The target is the protein-export protein SecB from Parvibaculaceae.

Target sequence: MSDTSAADTNGAANGAGDGAQPQAPQIRVLGQYIKDLSFENPNAPGGFSNQSPQINVAVDVRVPGQKDSDYEVELRLTADAKVDGNQVFLVELVYGAVFRLENIPEQGLQPVLLIECPRILFPFARRVIADMTRDGGFPPLMIDPIDFAALYRQRLEQAQAEKQAAEESGAPAADA

Starting minibinder sequence: GPDDESELDPDSPEALEREMEEIKKELRARGLSDEEIQEIEDEFEEFREGNPFFSPATYAGVFFEMAEQYLAERAAR

This is the structural model for those sequences.
Amino acid sequence: MSDTSAADTNGAANGAGDGAQPQAPQIRVLGQYIKDLSFENPNAPGGFSNQSPQINVAVDVRVPGQKDSDYEVELRLTADAKVDGNQVFLVELVYGAVFRLENIPEQGLQPVLLIECPRILFPFARRVIADMTRDGGFPPLMIDPIDFAALYRQRLEQAQAEKQAAEESGAPAADA
Amino acid sequence: GPDDESELDPDSPEALEREMEEIKKELRARGLSDEEIQEIEDEFEEFREGNPFFSPATYAGVFFEMAEQYLAERAAR
Repeated sequence: MSDTSAADTNGAANGAGDGAQPQAPQIRVLGQYIKDLSFENPNAPGGFSNQSPQINVAVDVRVPGQKDSDYEVELRLTADAKVDGNQVFLVELVYGAVFRLENIPEQGLQPVLLIECPRILFPFARRVIADMTRDGGFPPLMIDPIDFAALYRQRLEQAQAEKQAAEESGAPAADA
Repeated sequence: GPDDESELDPDSPEALEREMEEIKKELRARGLSDEEIQEIEDEFEEFREGNPFFSPATYAGVFFEMAEQYLAERAAR
């Protein structure tokens, strides 16, 4: 008696045959979160001023972990505010997320991780910093947009310069 | 007319074109021929055609990485 083996033919054929079609690249955010947030107001209660502070922003992007096609990306921001050389606040944020990357060609992997992913996170990180500075008693700090492509270029150029210097230093340092 | 250089949105197609021209200037300064630069551009355009959803900033990063990889492979041989 032939039974319902028809499920084997349709399901198996559909699942087994997809090697020839190009598949669209996808970036999915599986979760995002504050990993670390600190705020310092060292001169409270007396340190508040109507003068506009000088704001220095430092940015770093890291990929601390990977499992299969899932990558953790950290957007690290530091904002240091000074009036007349005196620090009025310091905020440090590590904003993380797990991204699932599917069908990303090898040449695009690092740019996606170090440019596209932090660009996705930045509006959220920007709001966290604005909220924290407001809760700290200051006007909300809205960090200006960051050029992550330029940051990536600097990272690659520095890595190449370090590799070149190591090769040159190693060669002349060899004993006679 | 309008001056795009000082107010350029980094997500605009014009920003990508400007960034690519800066990279090509550096490649020429490092001694790459027009034909070698064209090889890098051809690979990049194949990437764009196959991957149409990235931002201009991400495309600029891909082009830069392709250029750096080309230089590294050339130096290793």

All structures and binding effects described here were predicted by computation, not measured in a laboratory.

The first mutant carried F47L, in the binder's second helix, and its predicted affinity was lower than that of the starting design. Neither version could be placed reliably on SecB, so there were no contacts to explain the difference. The starting design remained the running best.

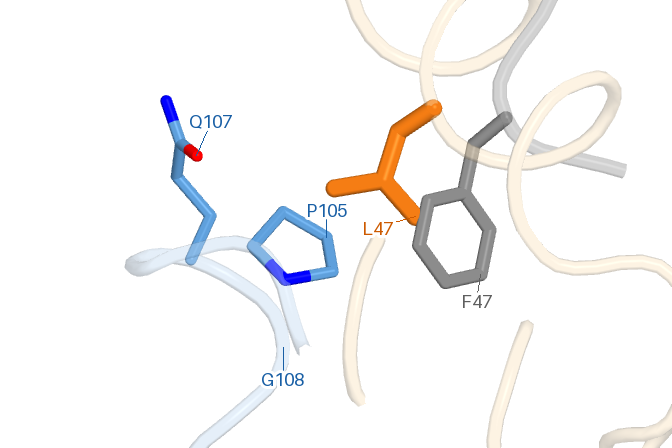
F47L with target P105, Q107 and G108; in close-ups, the old side chain is gray, the new one orange and target residues blue. Each close-up shows one of several predicted models, with close polar atoms joined by dashes; the description keeps to bonds found in a majority of the models.

E65D, in the third helix, was predicted to boost binding. The binder now settled into a defined position, with D65 lying against target Y152 and hydrogen bonding to it. Aspartate has glutamate's charge on a side chain one carbon shorter, which may have put it at a better distance from the tyrosine hydroxyl. This mutant became the running best.

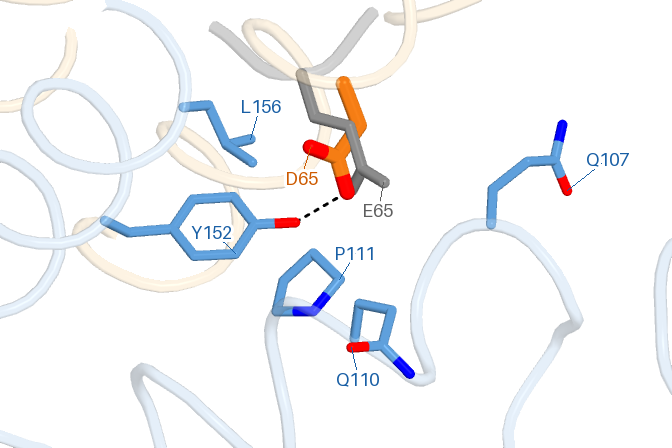
E65D with target Q107, Q110, P111, Y152 and L156.

Farther along that helix, A72E left predicted affinity about the same. The alanine had made no lasting contact, and the longer glutamate only grazed target Q160, apparently too lightly to matter. A72 stayed.

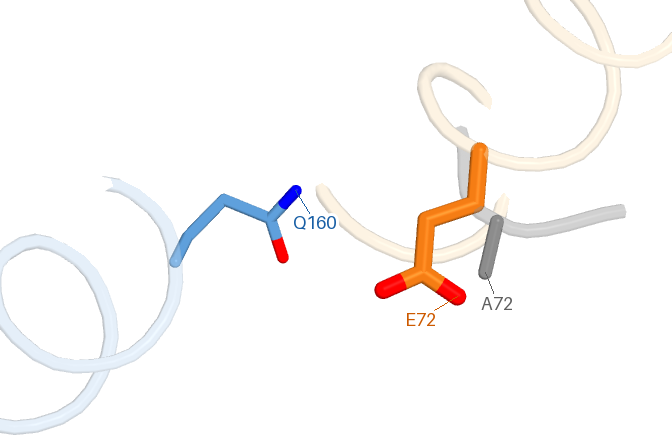
A72E with target Q160.

Predicted affinity rose with E22R in the first helix and A57S in the third, and both were kept. Their own contacts did not explain why. E22 had made no stable contact, whereas R22 sat near another positive charge, target R153. S57 brushed target I115 and A149 as the alanine had, but no longer reached R119.

The benefit may have come from elsewhere. Binder F47 met target G108, and binder S55 gained a backbone hydrogen bond to target E116 and contact with R119. A close approach between two negative charges, binder E19 and target D147, also disappeared.

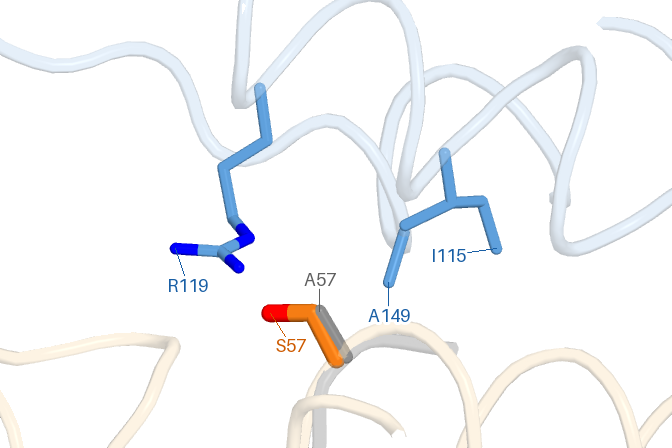
A57S with target I115, R119 and A149.

F64L, in the third helix, made little difference to predicted binding. Leucine rested against target R153 and L156 just as phenylalanine had, suggesting that this patch did not need an aromatic ring. Binder S55 lost its contact with target R119, and the replacement was not kept.

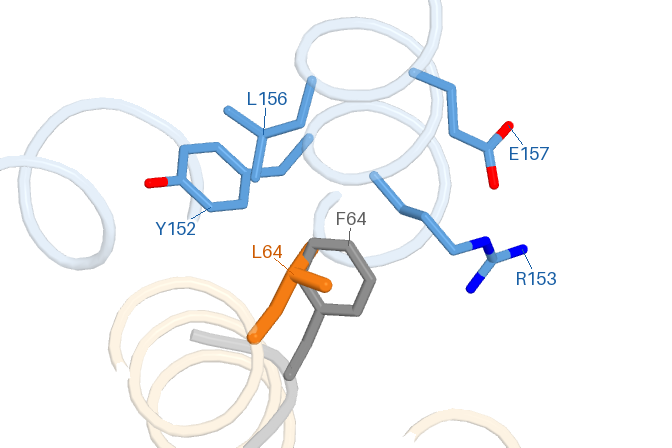
F64L with target Y152, R153, L156 and E157.

With F47Y and D65R together, predicted affinity fell sharply, and the binder no longer had a reliable placement. In the running best, F47 lay against target P105 and G108, while D65 hydrogen bonded to target Y152. Either the added hydroxyl or the long, oppositely charged arginine could have disturbed that fit. Both were dropped.

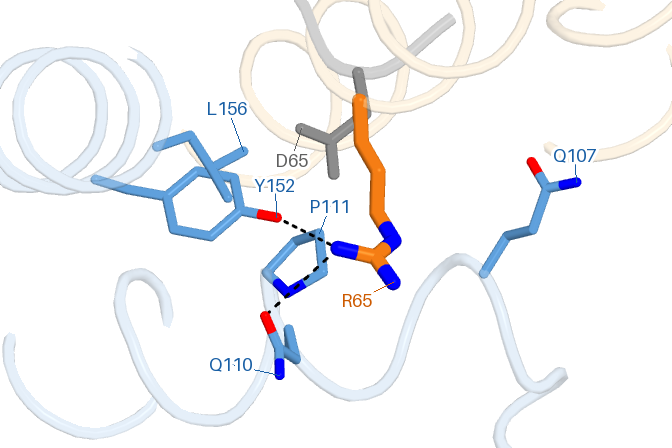
D65R with target Q107, Q110, P111, Y152 and L156.

Pairing I23T in the first helix with F54L in the loop before the third gave a higher predicted affinity. Binder position 23 made no persistent contact either way. F54 had touched target P25, I104 and V112, whereas L54 lay against V112 and E116, one turn apart on a target helix. The smaller, still hydrophobic leucine may have fitted that surface better, though its effect was not isolated. Both replacements joined the running best.

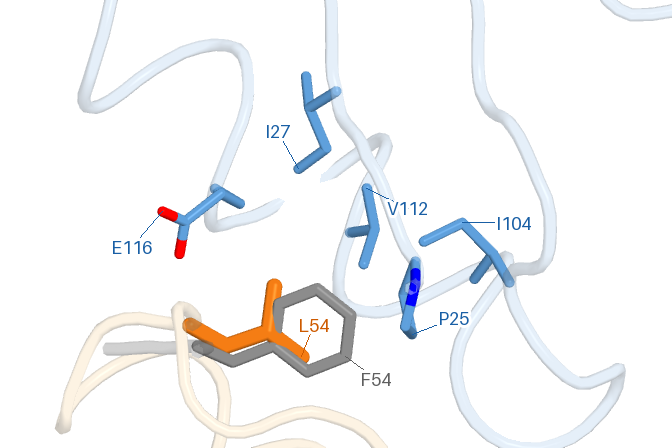
F54L with target P25, I27, I104, V112 and E116.

The combination of E19F, L54D and D65N was predicted to diminish binding greatly. No dependable complex emerged, and the mutant was discarded. It removed the charge behind binder E19's salt bridge to target R153, put an acid where L54 had met target V112 and the acidic E116, and neutralized the partner of target Y152. Any of these could have contributed.

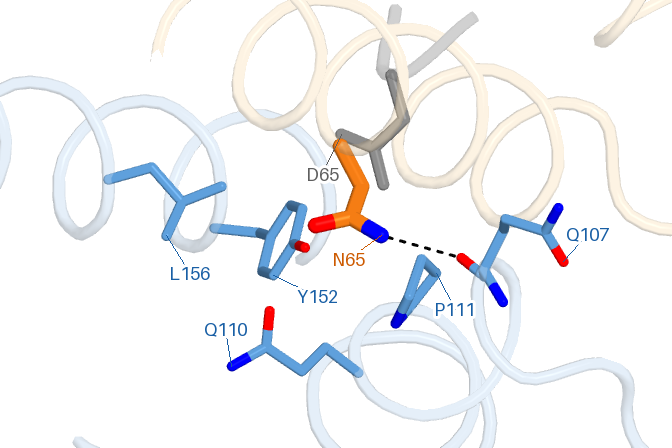
D65N with target Q107, Q110, P111, Y152 and L156.

For R22Q with G61F, predicted affinity was far lower, and neither was retained. Binder G61, in the third helix, had sat just within reach of target P111, I115 and Y152. Glycine lets a helix approach closely, so a phenyl ring may have wedged the proteins apart. The mutant's position was too uncertain to confirm that, and R22Q might have played a part.

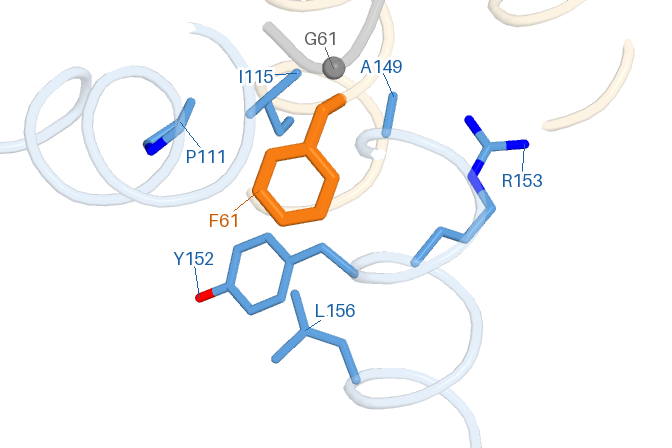
G61F with target residues including P111, I115 and Y152.

A mutant carrying G50A, F53Y and F64A held roughly level in predicted affinity, although the binder shifted. A50, at the end of the second helix, skimmed target P22 instead of P25. Loop residue 53 exchanged target Q26 and I27 for P22 and A24 while keeping P25, and A64 only just reached target R153 and L156.

Binder R22 gained a salt bridge to target D147, and binder F47 met target Q107. Perhaps offsetting this, binder E19 approached D147's negative charge, and binder P10, D11 and E43 lost contacts. The running best stood.

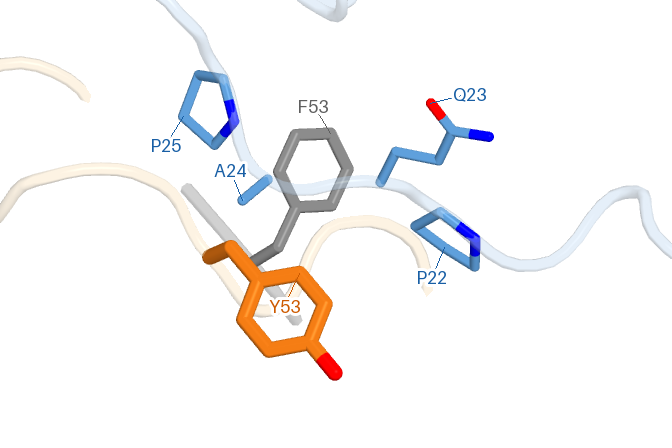
F53Y with target P22, Q23, A24 and P25, the old binder overlaid on the new pose.

Predicted binding was essentially unchanged by F53P, D65Y and M66F. Proline kept target P25 and I27 but lost Q26, and F66 met target Q107 as methionine had. Y65 gave up the hydrogen bond to target Y152 while spreading over Q110, P111, Y152 and L156. Binder T58 reached target I115, but binder P10, D11 and E43 again lost contacts. Gains and losses seemed to cancel, and the mutant was set aside.

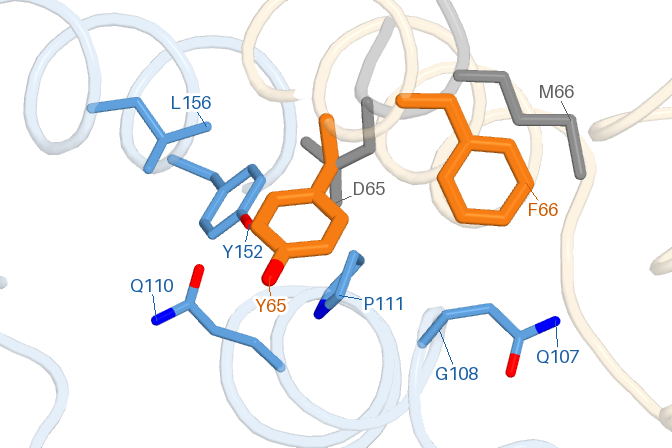
D65Y and M66F with target Q107, G108, Q110, P111, Y152 and L156.

D65Y, M66E and E68Y, all in the third helix, raised predicted affinity and were carried forward. E68 had lacked a stable partner, but Y68 leaned on target Q160. Position 65 moved from target Y152 to Q107, which position 66 still touched and binder F47 now reached. Binder E43 lost its hydrogen bond to that glutamine, and binder N51 left target P105. Flat tyrosine rings can sit well against glutamine side chains, which may have outweighed those losses, but no single replacement could be credited.

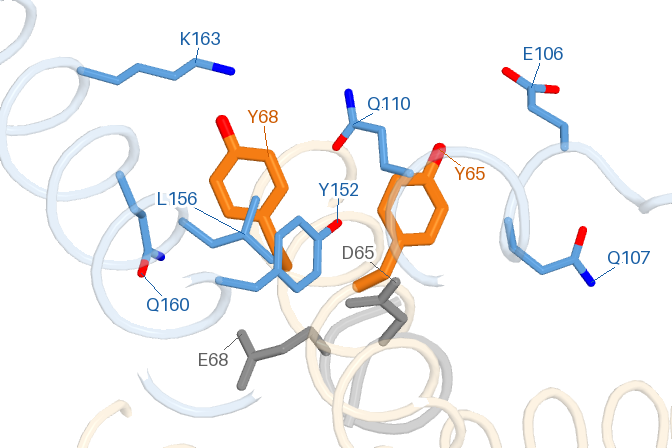
D65Y and E68Y with target residues including Q107, Y152 and Q160.

In the loop before the first helix, D11N had no clear effect on predicted affinity. Aspartate had formed a salt bridge with target R119, which the neutral asparagine merely brushed. The bridge may have been worth little, or a new hydrogen bond from binder E66 to target Q107 may have compensated. D11 was retained.

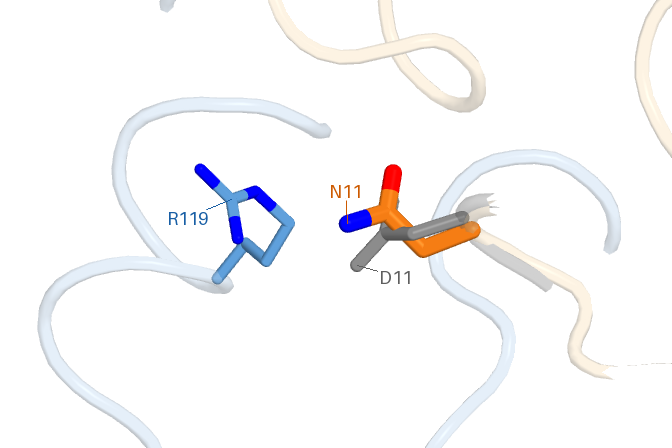
D11N with target R119.

F64L was then tried on the updated running best, and predicted affinity again hardly moved. Phenylalanine had contacted target R153, while leucine reached L156 too. Binder Y65 added contact with target Q110, and binder E66 hydrogen bonded to target Q107. The extra contacts brought no evident advantage, so F64 stayed.

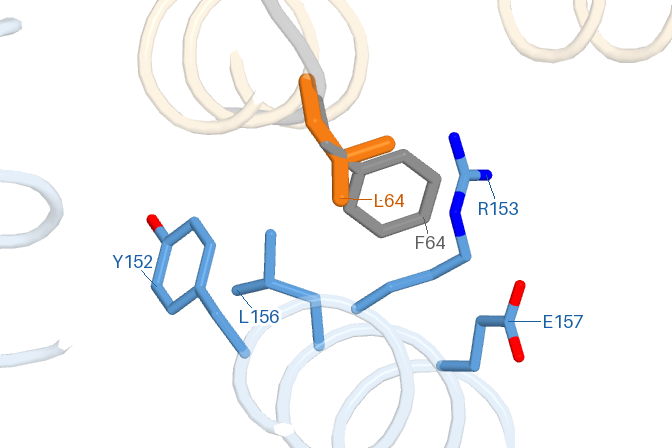
F64L with target Y152, R153, L156 and E157.

R22A, L54Q and S55P sent predicted affinity steeply down, and the binder adopted a different pose. A22 lost target R153, and Q54 left target V112 and E116 to hydrogen bond with the backbone of L156. Binder S55 had hydrogen bonded to target E116 and touched R119, but P55 held no lasting contact. Proline has neither a hydroxyl nor a backbone NH to donate, which plausibly helped unseat the loop. None of these replacements was kept.

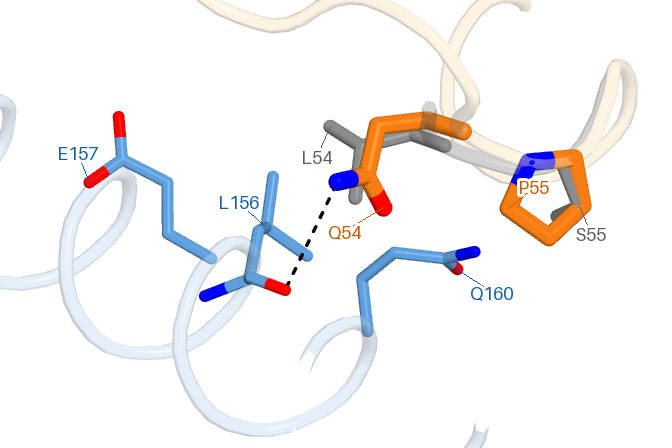
L54Q and S55P with target L156, E157 and Q160, the old binder overlaid on the new pose.

L54N with G61M was predicted to diminish binding severely, leaving no trustworthy arrangement of the two proteins. A polar residue replaced the leucine beside target V112 and E116, and a long side chain replaced the glycine facing target P111, I115 and Y152. Lost hydrophobic contact, crowding or both could have been responsible. The running best was unchanged.

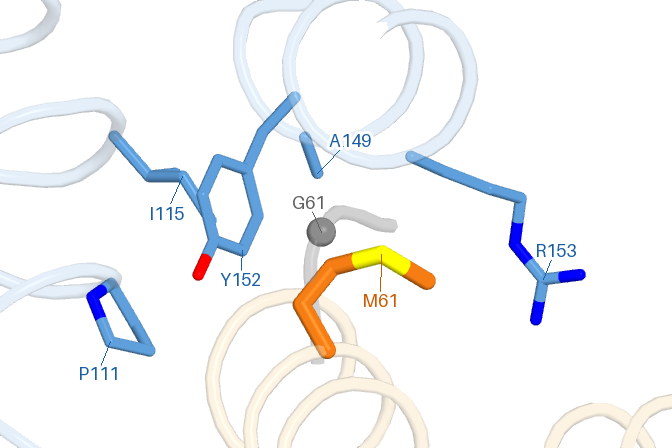
G61M with target P111, I115, A149, Y152 and R153.

The best design overall carried E22R, I23T, F54L, A57S, E65Y, M66E and E68Y relative to the start. Its predicted affinity was far higher, and its interface was modelled with confidence.

Final sequence: GPDDESELDPDSPEALEREMERTKKELRARGLSDEEIQEIEDEFEEFREGNPFLSPSTYAGVFFYEAYQYLAERAAR

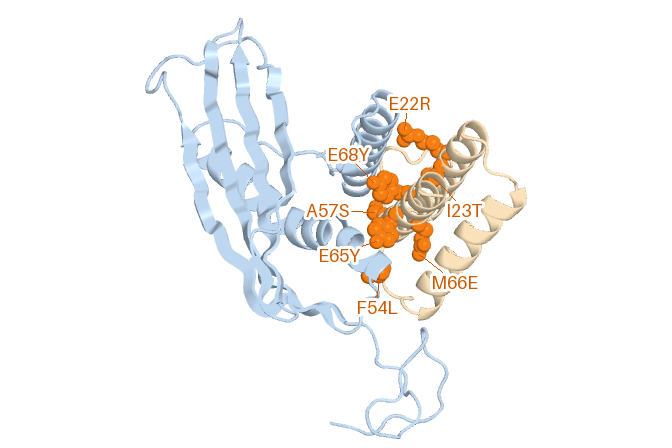
The final complex, with the target pale blue, the binder pale orange and side chains that differ from the start as orange spheres.

The predictions favored a binder seated on the target helix bearing P111, V112 and E116. Binder L54 and V62 supplied hydrophobic contact there, while the small hydroxyl-bearing S55 and T58 hydrogen bonded to E116. Alongside, binder F47 covered target P105, Q107 and G108, and a ring at binder position 53 met target P25. Tyrosines at binder positions 65 and 68, introduced with E66, were favored against target Q107 and Q160. The binder's acidic E19 and D11 paired with target R153 and R119, although D11's charge appeared dispensable. Binder positions 53, 64 and 72 tolerated other side chains.

The predictions disfavored mutants with bulk in place of binder G61, a polar or charged residue at 54, proline at 55, arginine or asparagine at 65, or leucine or tyrosine at 47. Apart from F47L, these all came with other replacements, so individual blame remained an inference. The most consistent pattern favored keeping position 54 hydrophobic and leaving glycine at 61.